# Designing a Three-Helix Minibinder Against a Carboxymuconolactone Decarboxylase Family Protein

The target is a carboxymuconolactone decarboxylase family protein from a Chloroflexota bacterium; the sequence may be one domain of it. The family is named for an enzyme in the bacterial breakdown of aromatic compounds.

Target sequence: MDSETRKNQLLEKYNRRAIETGMRLQGEFFLRLVHEFDELDPQWTQVWLTWIYDHMYNRRKLDDKTRVLIIIGECVVADEAVQLPNHIRSALRMGATPDEIQEVILQAHIYAGMPRMIKGMRIFRELMRDLGLLNLTDPPFRGDAREPDLAANGPQGGSNG

The site is mostly helical. It offers a greasy surface (L92, P98, L131, L133, L136), an aromatic residue at F29, and charged residues of both signs, among them R6, R32, R93 and D130. The binder is an 89-residue minibinder that meets this site with three helices.

Starting binder: MRFLRDRAPRNAIVRRIARRILRFIAGGNDDRERLDRLVFALFALADEEGAALLEDVAFDPDASPEEIVSAVREVLRLVREEDDEDDDD

The predicted pose of the binder on its target:
Amino acid sequence: MDSETRKNQLLEKYNRRAIETGMRLQGEFFLRLVHEFDELDPQWTQVWLTWIYDHMYNRRKLDDKTRVLIIIGECVVADEAVQLPNHIRSALRMGATPDEIQEVILQAHIYAGMPRMIKGMRIFRELMRDLGLLNLTDPPFRGDAREPDLAANGPQGGSNG
Amino acid sequence: MRFLRDRAPRNAIVRRIARRILRFIAGGNDDRERLDRLVFALFALADEEGAALLEDVAFDPDASPEEIVSAVREVLRLVREEDDEDDDD
């Protein structure tokens, strides 16, 4: 079944705004996810699409990038390791840099504590290593050393590849 | 402003992953599971047109390396066209 046929079949059953919102955040993968859930339980799928993708993610007070970065932090605090990689990819899709995502995961220690933050950081860094993107991040515990080194005349912006 | 933030960071990531796939195949690496994860990630990050180019190889465990390379090169061509439109060079 091709992607256009899959989309059209889902739109006969489910709200267009929900489907298009999920596609915006997660790409064409979202159609396959909805199709899988539709085969499993259409009633649950209707509730899930309506509450999250038709309503929550379509509220306009925050942009998509901000929402996904917040969700990543929530995943770390809640110890949600299964969905965390999906939301990291979604953040990249929304234009977040690997460094921004890393910072969100690091900041989560404030309410999650070190063990959950370290677990989330390992998941993030393994994904970045798999994708060949690890060199786009600073080491997570060094932070922004440029501020302690402000006496230097060269900015720290040249430290990444 | 839209052109300050939208496609450039994502397209840079897409190019890096696409090139990693091509190097992975050209290097003769036989770790098919890792190749599949790379192609899936590229599929998940691509825009609708790029995802359509990748869908058949991203979800076919028997897709040949040649088919994967062909699809990935088309995605790189598409991303280059988008970058030229945004003056991202």
């Amino acid at each position: 079944m091709d992607s256009e046929t899959r989309k059209n079949q889902l739109l006969e059953k489910y709200n267009r705004r929900a489907i298009e919102t999920g596609m915006r955040l997660q790409g064409e993968f979202f159609l396959r996810l909805v199709h899988e859930f539709d085969e499993l339980d259409p009633q649950w799928t209707q509730v899930w699409l309506t509450w999250i993708y038709d309503h929550m993610y379509n509220r306009r007070k925050l942009d998509d990038k901000t929402r996904v970065l917040i969700i990543i932090g929530e995943c770390v605090v809640a110890d949600e390791a299964v969905q965390l990689p999906n939301h990291i990819r979604s953040a990249l899709r929304m234009g977040a840099t690997p460094d921004e995502i890393q910072e969100v995961i690091l900041q989560a220690h404030i309410y999650a504590g070190m063990p959950r933050m370290i677990k989330g950081m390992r998941i993030f860094r393994e994904l970045m290593r798999d994708l060949g993107l690890l060199n786009l991040t600073d080491p997570p515990f060094r932070g922004d050393a440029r501020e302690p080194d402000l006496a230097a005349n060269g900015p720290q912006g040249g430290s990444n590849g | 402003m839209r052109f300050l933030r939208d496609r450039a960071p994502r397209n840079a990531i897409v190019r890096r992953i696409a090139r990693r796939i091509l190097r992975f195949i050209a290097g003769g690496n036989d770790d098919r599971e890792r190749l599949d994860r790379l192609v899936f990630a590229l599929f998940a990050l691509a825009d609708e047109e790029g995802a359509a180019l990748l869908e058949d190889v991203a979800f076919d465990p028997d897709a040949s390396p040649e088919e994967i390379v062909s699809a990935v090169r088309e995605v790189l061509r598409l991303v280059r066209e988008e970058d030229d439109e945004d003056d991202d060079d």

Every structure and every change in binding described here is computed, not measured in a laboratory.

## Helix 1 along the leucine surface

The first variant carries two replacements in the binder's helix 1: R to F at position 16 and I to T at position 17. It is predicted to weaken binding greatly, so the starting design remains the current lead. In that lead, R16 packs against the target's L133 and L136, and I17 against L131. The variant has no reliably predicted placement, so its new contacts cannot be read. One plausible factor is that threonine is more polar than isoleucine and suits L131 less well, but the pair is not separated.

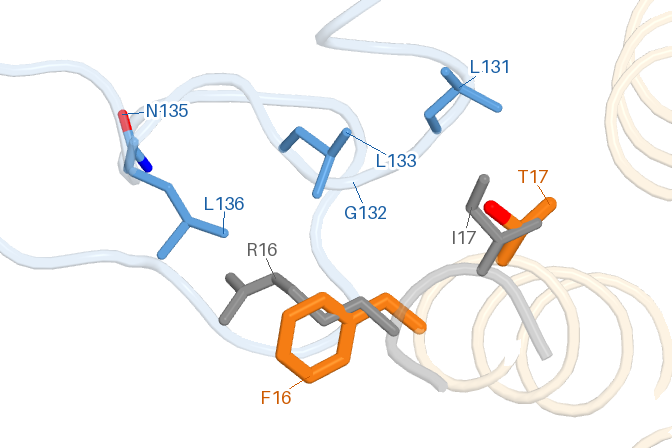
R16F and I17T in close-up, old side chains gray and new ones orange, with target residues L131, L133 and L136 among those in blue. The close-ups each come from a single predicted structure, whose polar contacts are dashed; the text counts only contacts that most of the models share.

The next variant combines R to S at position 16 with E to W at position 55, in helix 3. A large predicted loss follows, and the lead stands. E55 packs on the target's S3 and forms salt bridges with R6 and R32. Tryptophan has no charge to offer those two arginines, which probably contributes. Serine is also much shorter than the arginine it replaces, and the predicted pose is again too uncertain to apportion the blame.

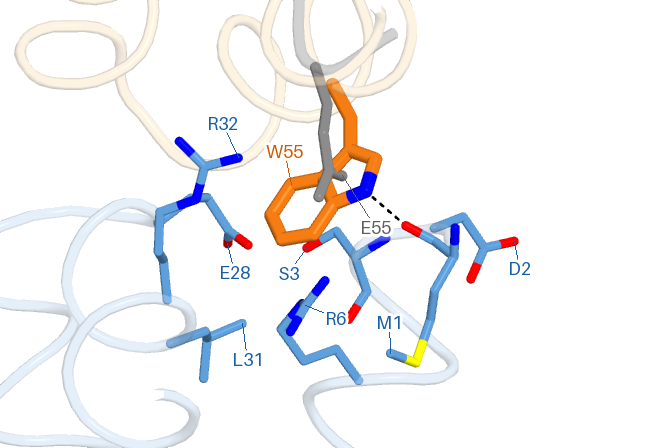
Close-up of E55W, with target residues S3, R6 and R32 among those drawn.

Now R becomes M at position 10 and I becomes V at position 13, both in helix 1. This variant is predicted to destabilize the complex severely, and it is set aside. R10 lies against the target's R93, a contact between like charges, while I13 packs on P98 and L133. Removing the charge at position 10 might have been expected to help, yet no dependable pose emerges. Valine is smaller than isoleucine, so a poorer fill against P98 and L133 is a possible cause.

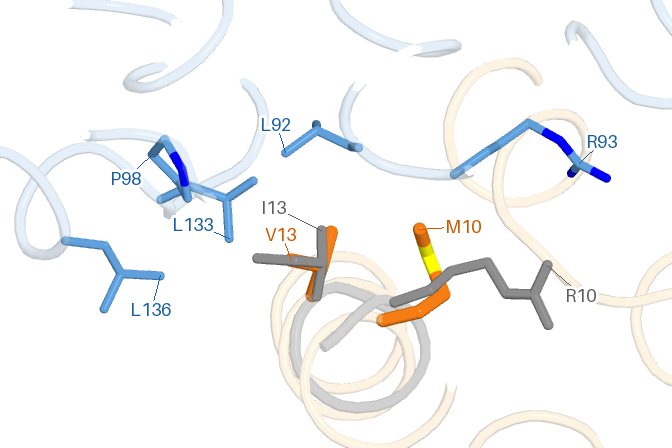
Close-up of R10M and I13V, with target residues L92, R93, P98 and L133 among those drawn.

Positions 16 and 55 change together again, this time R to Y and E to T. Binding is predicted to weaken by a large margin, leaving the lead unchanged. Threonine, like tryptophan, lacks the negative charge that E55 presents to the target's R6 and R32, and that is the likeliest shared weakness. Tyrosine at position 16 cannot be judged on its own, since the pose is unresolved.

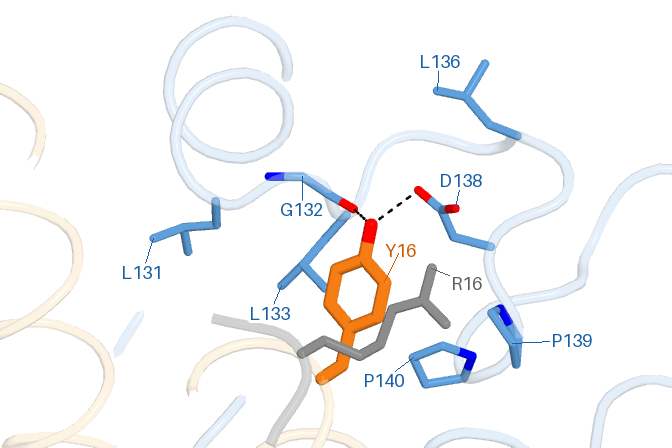
Close-up of R16Y, with target residues L131, L133 and L136 among those drawn.

## The start of helix 1, beside G95

Two replacements fall near the beginning of helix 1: D to N at position 6 and P to N at position 9. The variant is predicted to strengthen binding, a plain gain, and becomes the current lead. D6 has no steady contact with the target, whereas N6 packs on G95. P9 already packs on G95; N9 keeps that contact and adds a side-chain hydrogen bond to G95's backbone. Asparagine's polar side chain can form such a bond and proline's cannot, a likely part of the gain. Elsewhere, I13 now also reaches the target's L92, and L45 shifts from R93 to R89. The two replacements are not tested apart.

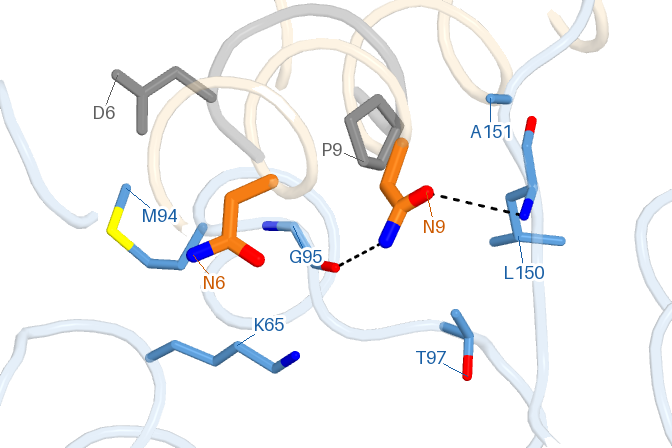
Close-up of P9N and D6N, with target residues G95 and T97 among those drawn.

From this lead, N goes to M at position 9 and F to L at position 43, in helix 2. There is a large predicted loss, and both replacements are dropped. M9 packs on the target's G95 and T97 but gives up the hydrogen bond, as a nonpolar side chain must. L43 keeps E28 and loses F29, an aromatic partner for the original phenylalanine. I13 also loses L92, and E55 loses its salt bridge with R32. Either replacement could be responsible.

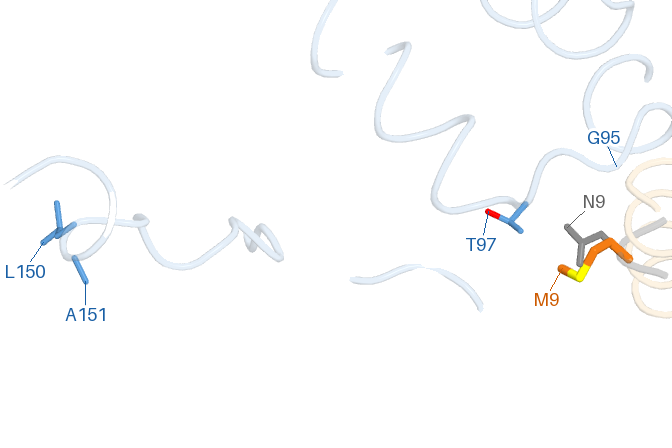
Close-up of N9M, with target residues G95 and T97 among those drawn.

## Helix 2 and the acidic D130

The following variant pairs I to L at position 13 with R to K at position 34, in helix 2. It is predicted to destabilize the complex by a wide margin, and the lead is kept. I13 packs on the target's L92, P98 and L133, and R34 makes a salt bridge with D130. Both replacements are conservative: leucine is as greasy as isoleucine, and lysine keeps the positive charge. The contacts therefore do not explain the size of the loss, and the pose is not trustworthy enough to show more.

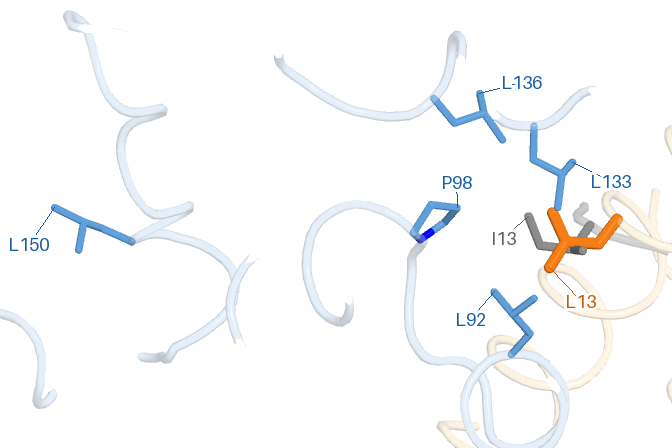
Close-up of I13L, with target residues L92, P98 and L133 among those drawn.

Position 34 changes again, R to M, along with D to Y at position 47, in the loop before helix 3. The predicted loss is once more large, and the variant is not carried forward. Methionine has no charge with which to hold the target's D130, so the salt bridge cannot survive; this probably matters. D47 makes only marginal contact with R93, and the effect of tyrosine there stays unknown.

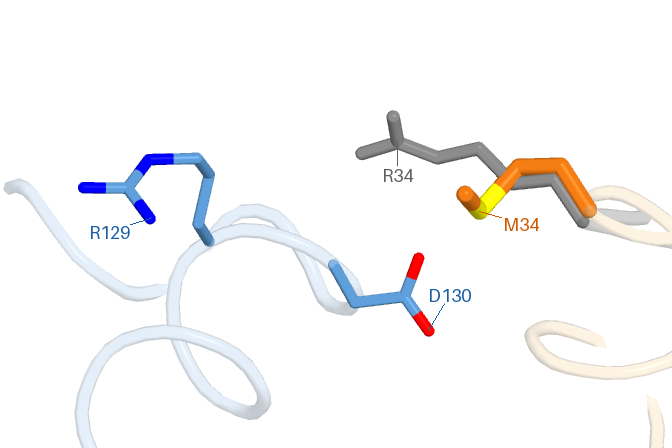
Close-up of R34M, the variant laid onto the earlier design's pose, with target residues R129 and D130 drawn.

Next come N to E at position 9 and R to Q at position 37. Binding is predicted to weaken greatly, so N9 and R37 both stay. R37 is the second binder arginine in a salt bridge with the target's D130, and neutral glutamine cannot replace that charge pairing. At position 9, glutamate puts a negative charge where neutral asparagine bonds to G95's backbone. Without a settled pose, the two effects cannot be divided.

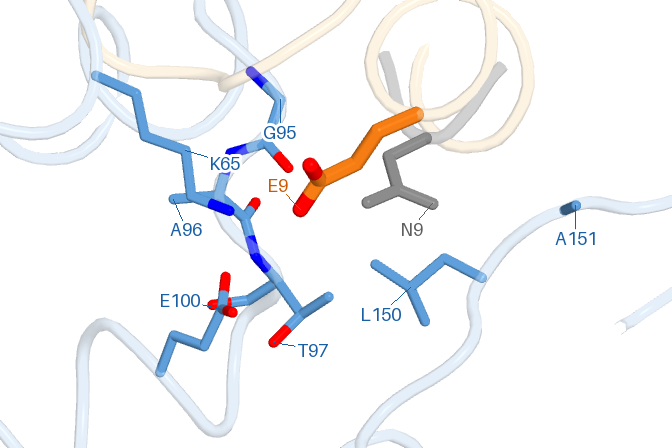
Close-up of N9E, the variant laid onto the earlier design's pose, with target residues K65, G95 and T97 among those drawn.

## Helices 1 and 2 between D130 and R93

One replacement now falls in helix 1, R to H at position 20, and one in helix 2, A to V at position 44. Together they are predicted to stabilize the complex, a plain gain, and the variant is the new current lead. H20 keeps R20's packing on the target's L131 and G132 but loses the side-chain hydrogen bond to D130's backbone. V44 adds packing on F29 while its own backbone keeps the hydrogen bond to R93. Valine's larger nonpolar side chain may therefore account for some of the gain, though the pair is never split.

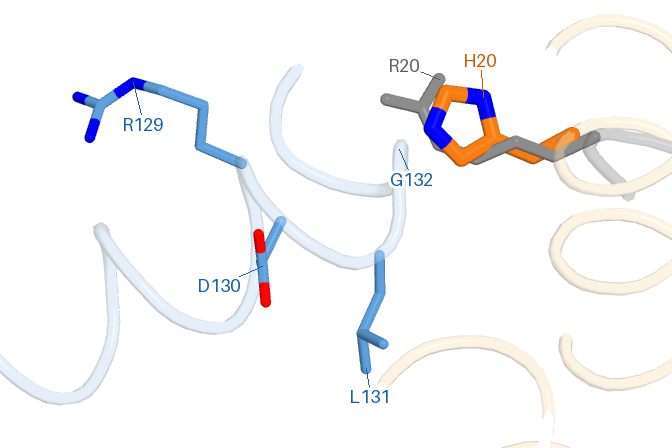
Close-up of R20H, with target residues D130, L131 and G132 among those drawn.

Two neighboring acids change next: D to E at position 47 and E to R at position 48. A large predicted loss results, and the lead is retained. E47 does gain a salt bridge with the target's R93. R48 leaves the like-charged neighborhood of E4 and E28, only to sit near K7, another like charge, which may offset the benefit. N6 also loses its packing on G95. These contacts only partly account for so large a drop.

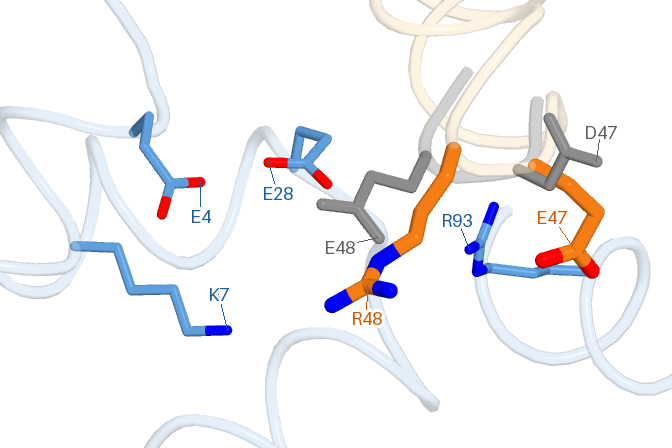
Close-up of E48R and D47E, with target residues E4, K7, E28 and R93 drawn.

Helix 2 then takes L to T at position 38 and L to I at position 45. The variant is predicted to strengthen binding, again a plain gain, and it becomes the current lead. T38 still packs on the target's L131, and its side chain adds a hydrogen bond to D130's backbone, something nonpolar leucine cannot do; this is a reasonable source of improvement. I45 keeps its packing on R89 and L92, and its backbone regains a hydrogen bond to R93. A41 also comes to pack on R89. How much each replacement contributes is unknown.

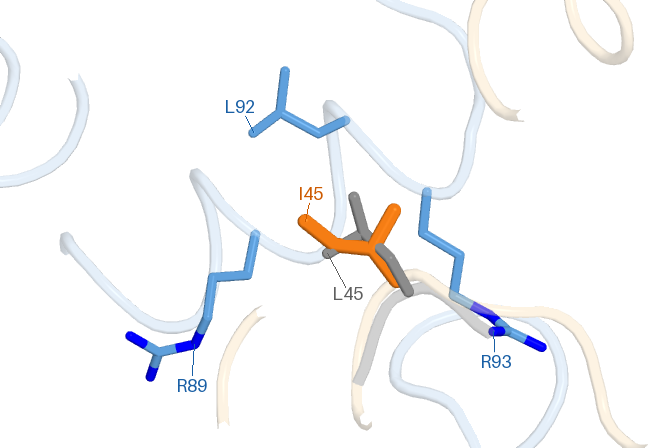
Close-up of L45I, with target residues R89, L92 and R93 drawn.

## Helix 3 beside S3, R6 and R32

I to V at position 13 returns, now with E to F at position 55. Binding is predicted to weaken greatly, and the lead holds. E55 by this point hydrogen-bonds to the target's S3 as well as pairing with R6 and R32. Phenylalanine has no charge for either arginine, a probable cause of at least part of the loss. The unresolved pose leaves valine's share open.

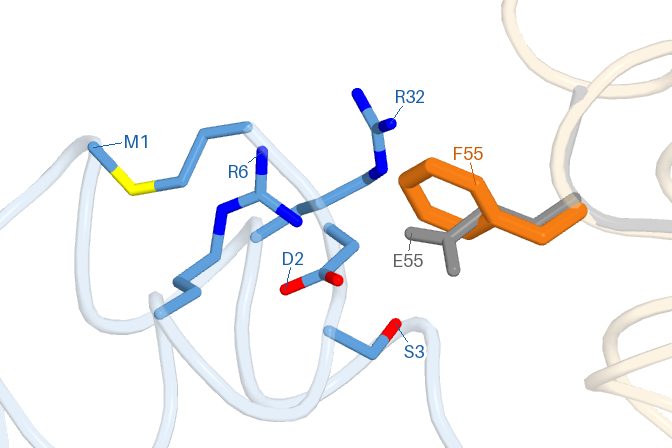
Close-up of E55F, the variant laid onto the earlier design's pose, with target residues S3, R6 and R32 among those drawn.

Two positions without steady target contact are changed next: the binder's G27 to S, at the end of helix 1, and A52 to E, in helix 3. Binding is predicted to be essentially unchanged, and the lead is not replaced. S27 still touches nothing steadily, while E52 comes near the target's E28, a like charge. The absence of any new favorable contact fits the flat result.

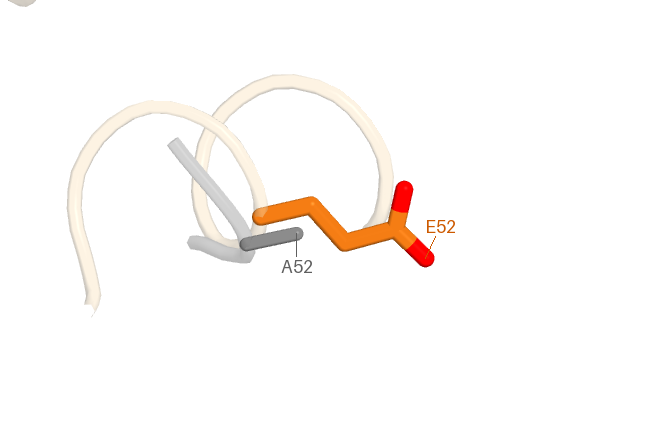
Close-up of A52E, with no target residue close enough to be drawn.

Finally, A goes to S at position 41 and E to F at position 55. The variant is predicted to weaken binding, a plain loss, and the lead stays. Here the pose is readable: F55 packs on the target's D2 and S3 but no longer pairs with R6 and R32, as expected for an uncharged side chain. S41 keeps L131 and loses R89, and both F43 and V44 lose F29. The loss cannot be assigned to one replacement.

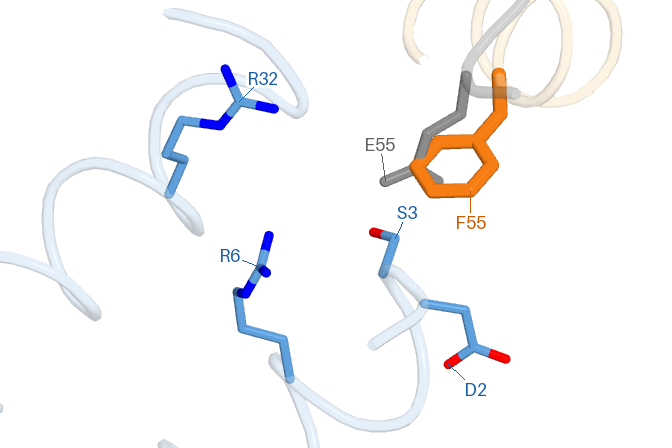
Close-up of E55F, with target residues D2, S3, R6 and R32 drawn.

## The complete interface

The best design is the lead that carries D6N, P9N, R20H, A44V, L38T and L45I. Its placement on the target is predicted with confidence, and it shows a large predicted gain over the starting design.

Final binder: MRFLRNRANRNAIVRRIARHILRFIAGGNDDRERLDRTVFALFVIADEEGAALLEDVAFDPDASPEEIVSAVREVLRLVREEDDEDDDD

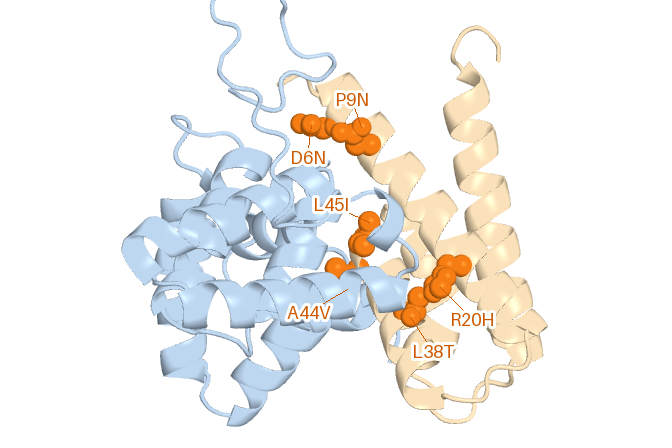
The whole final complex, target in pale blue and binder in pale orange, with side chains that differ from the start shown as orange spheres.

## What this target wants from a binder

The predictions favor a nonpolar face on helix 1, where I13 and I17 meet L92, P98, L131 and L133. Every variant that alters position 13, whether to valine or leucine, fares much worse, though always alongside a second replacement. R16 likewise looks best left alone: phenylalanine, serine and tyrosine all accompany large losses.

Beside G95, small polar side chains suit positions 6 and 9. At position 9, asparagine is favored over the proline, methionine and glutamate tried there, again with the caveat of paired changes.

Near D130, the favored pattern is positive charge at positions 34 and 37, with a small hydrogen-bonding side chain at 38. Charge alone may not be enough at 34, since lysine also appears in a failing variant. Around F29, R89 and R93, nonpolar side chains at 41, 43, 44 and 45 fit the best predicted interface.

On helix 3, position 55 calls for a negative charge facing R6 and R32. Tryptophan, threonine and phenylalanine all coincide with predicted losses. The things to avoid are uncharged side chains at 34, 37 and 55, and new positive charge near K7. Because every variant changes two positions at once, these remain well-supported expectations rather than isolated effects.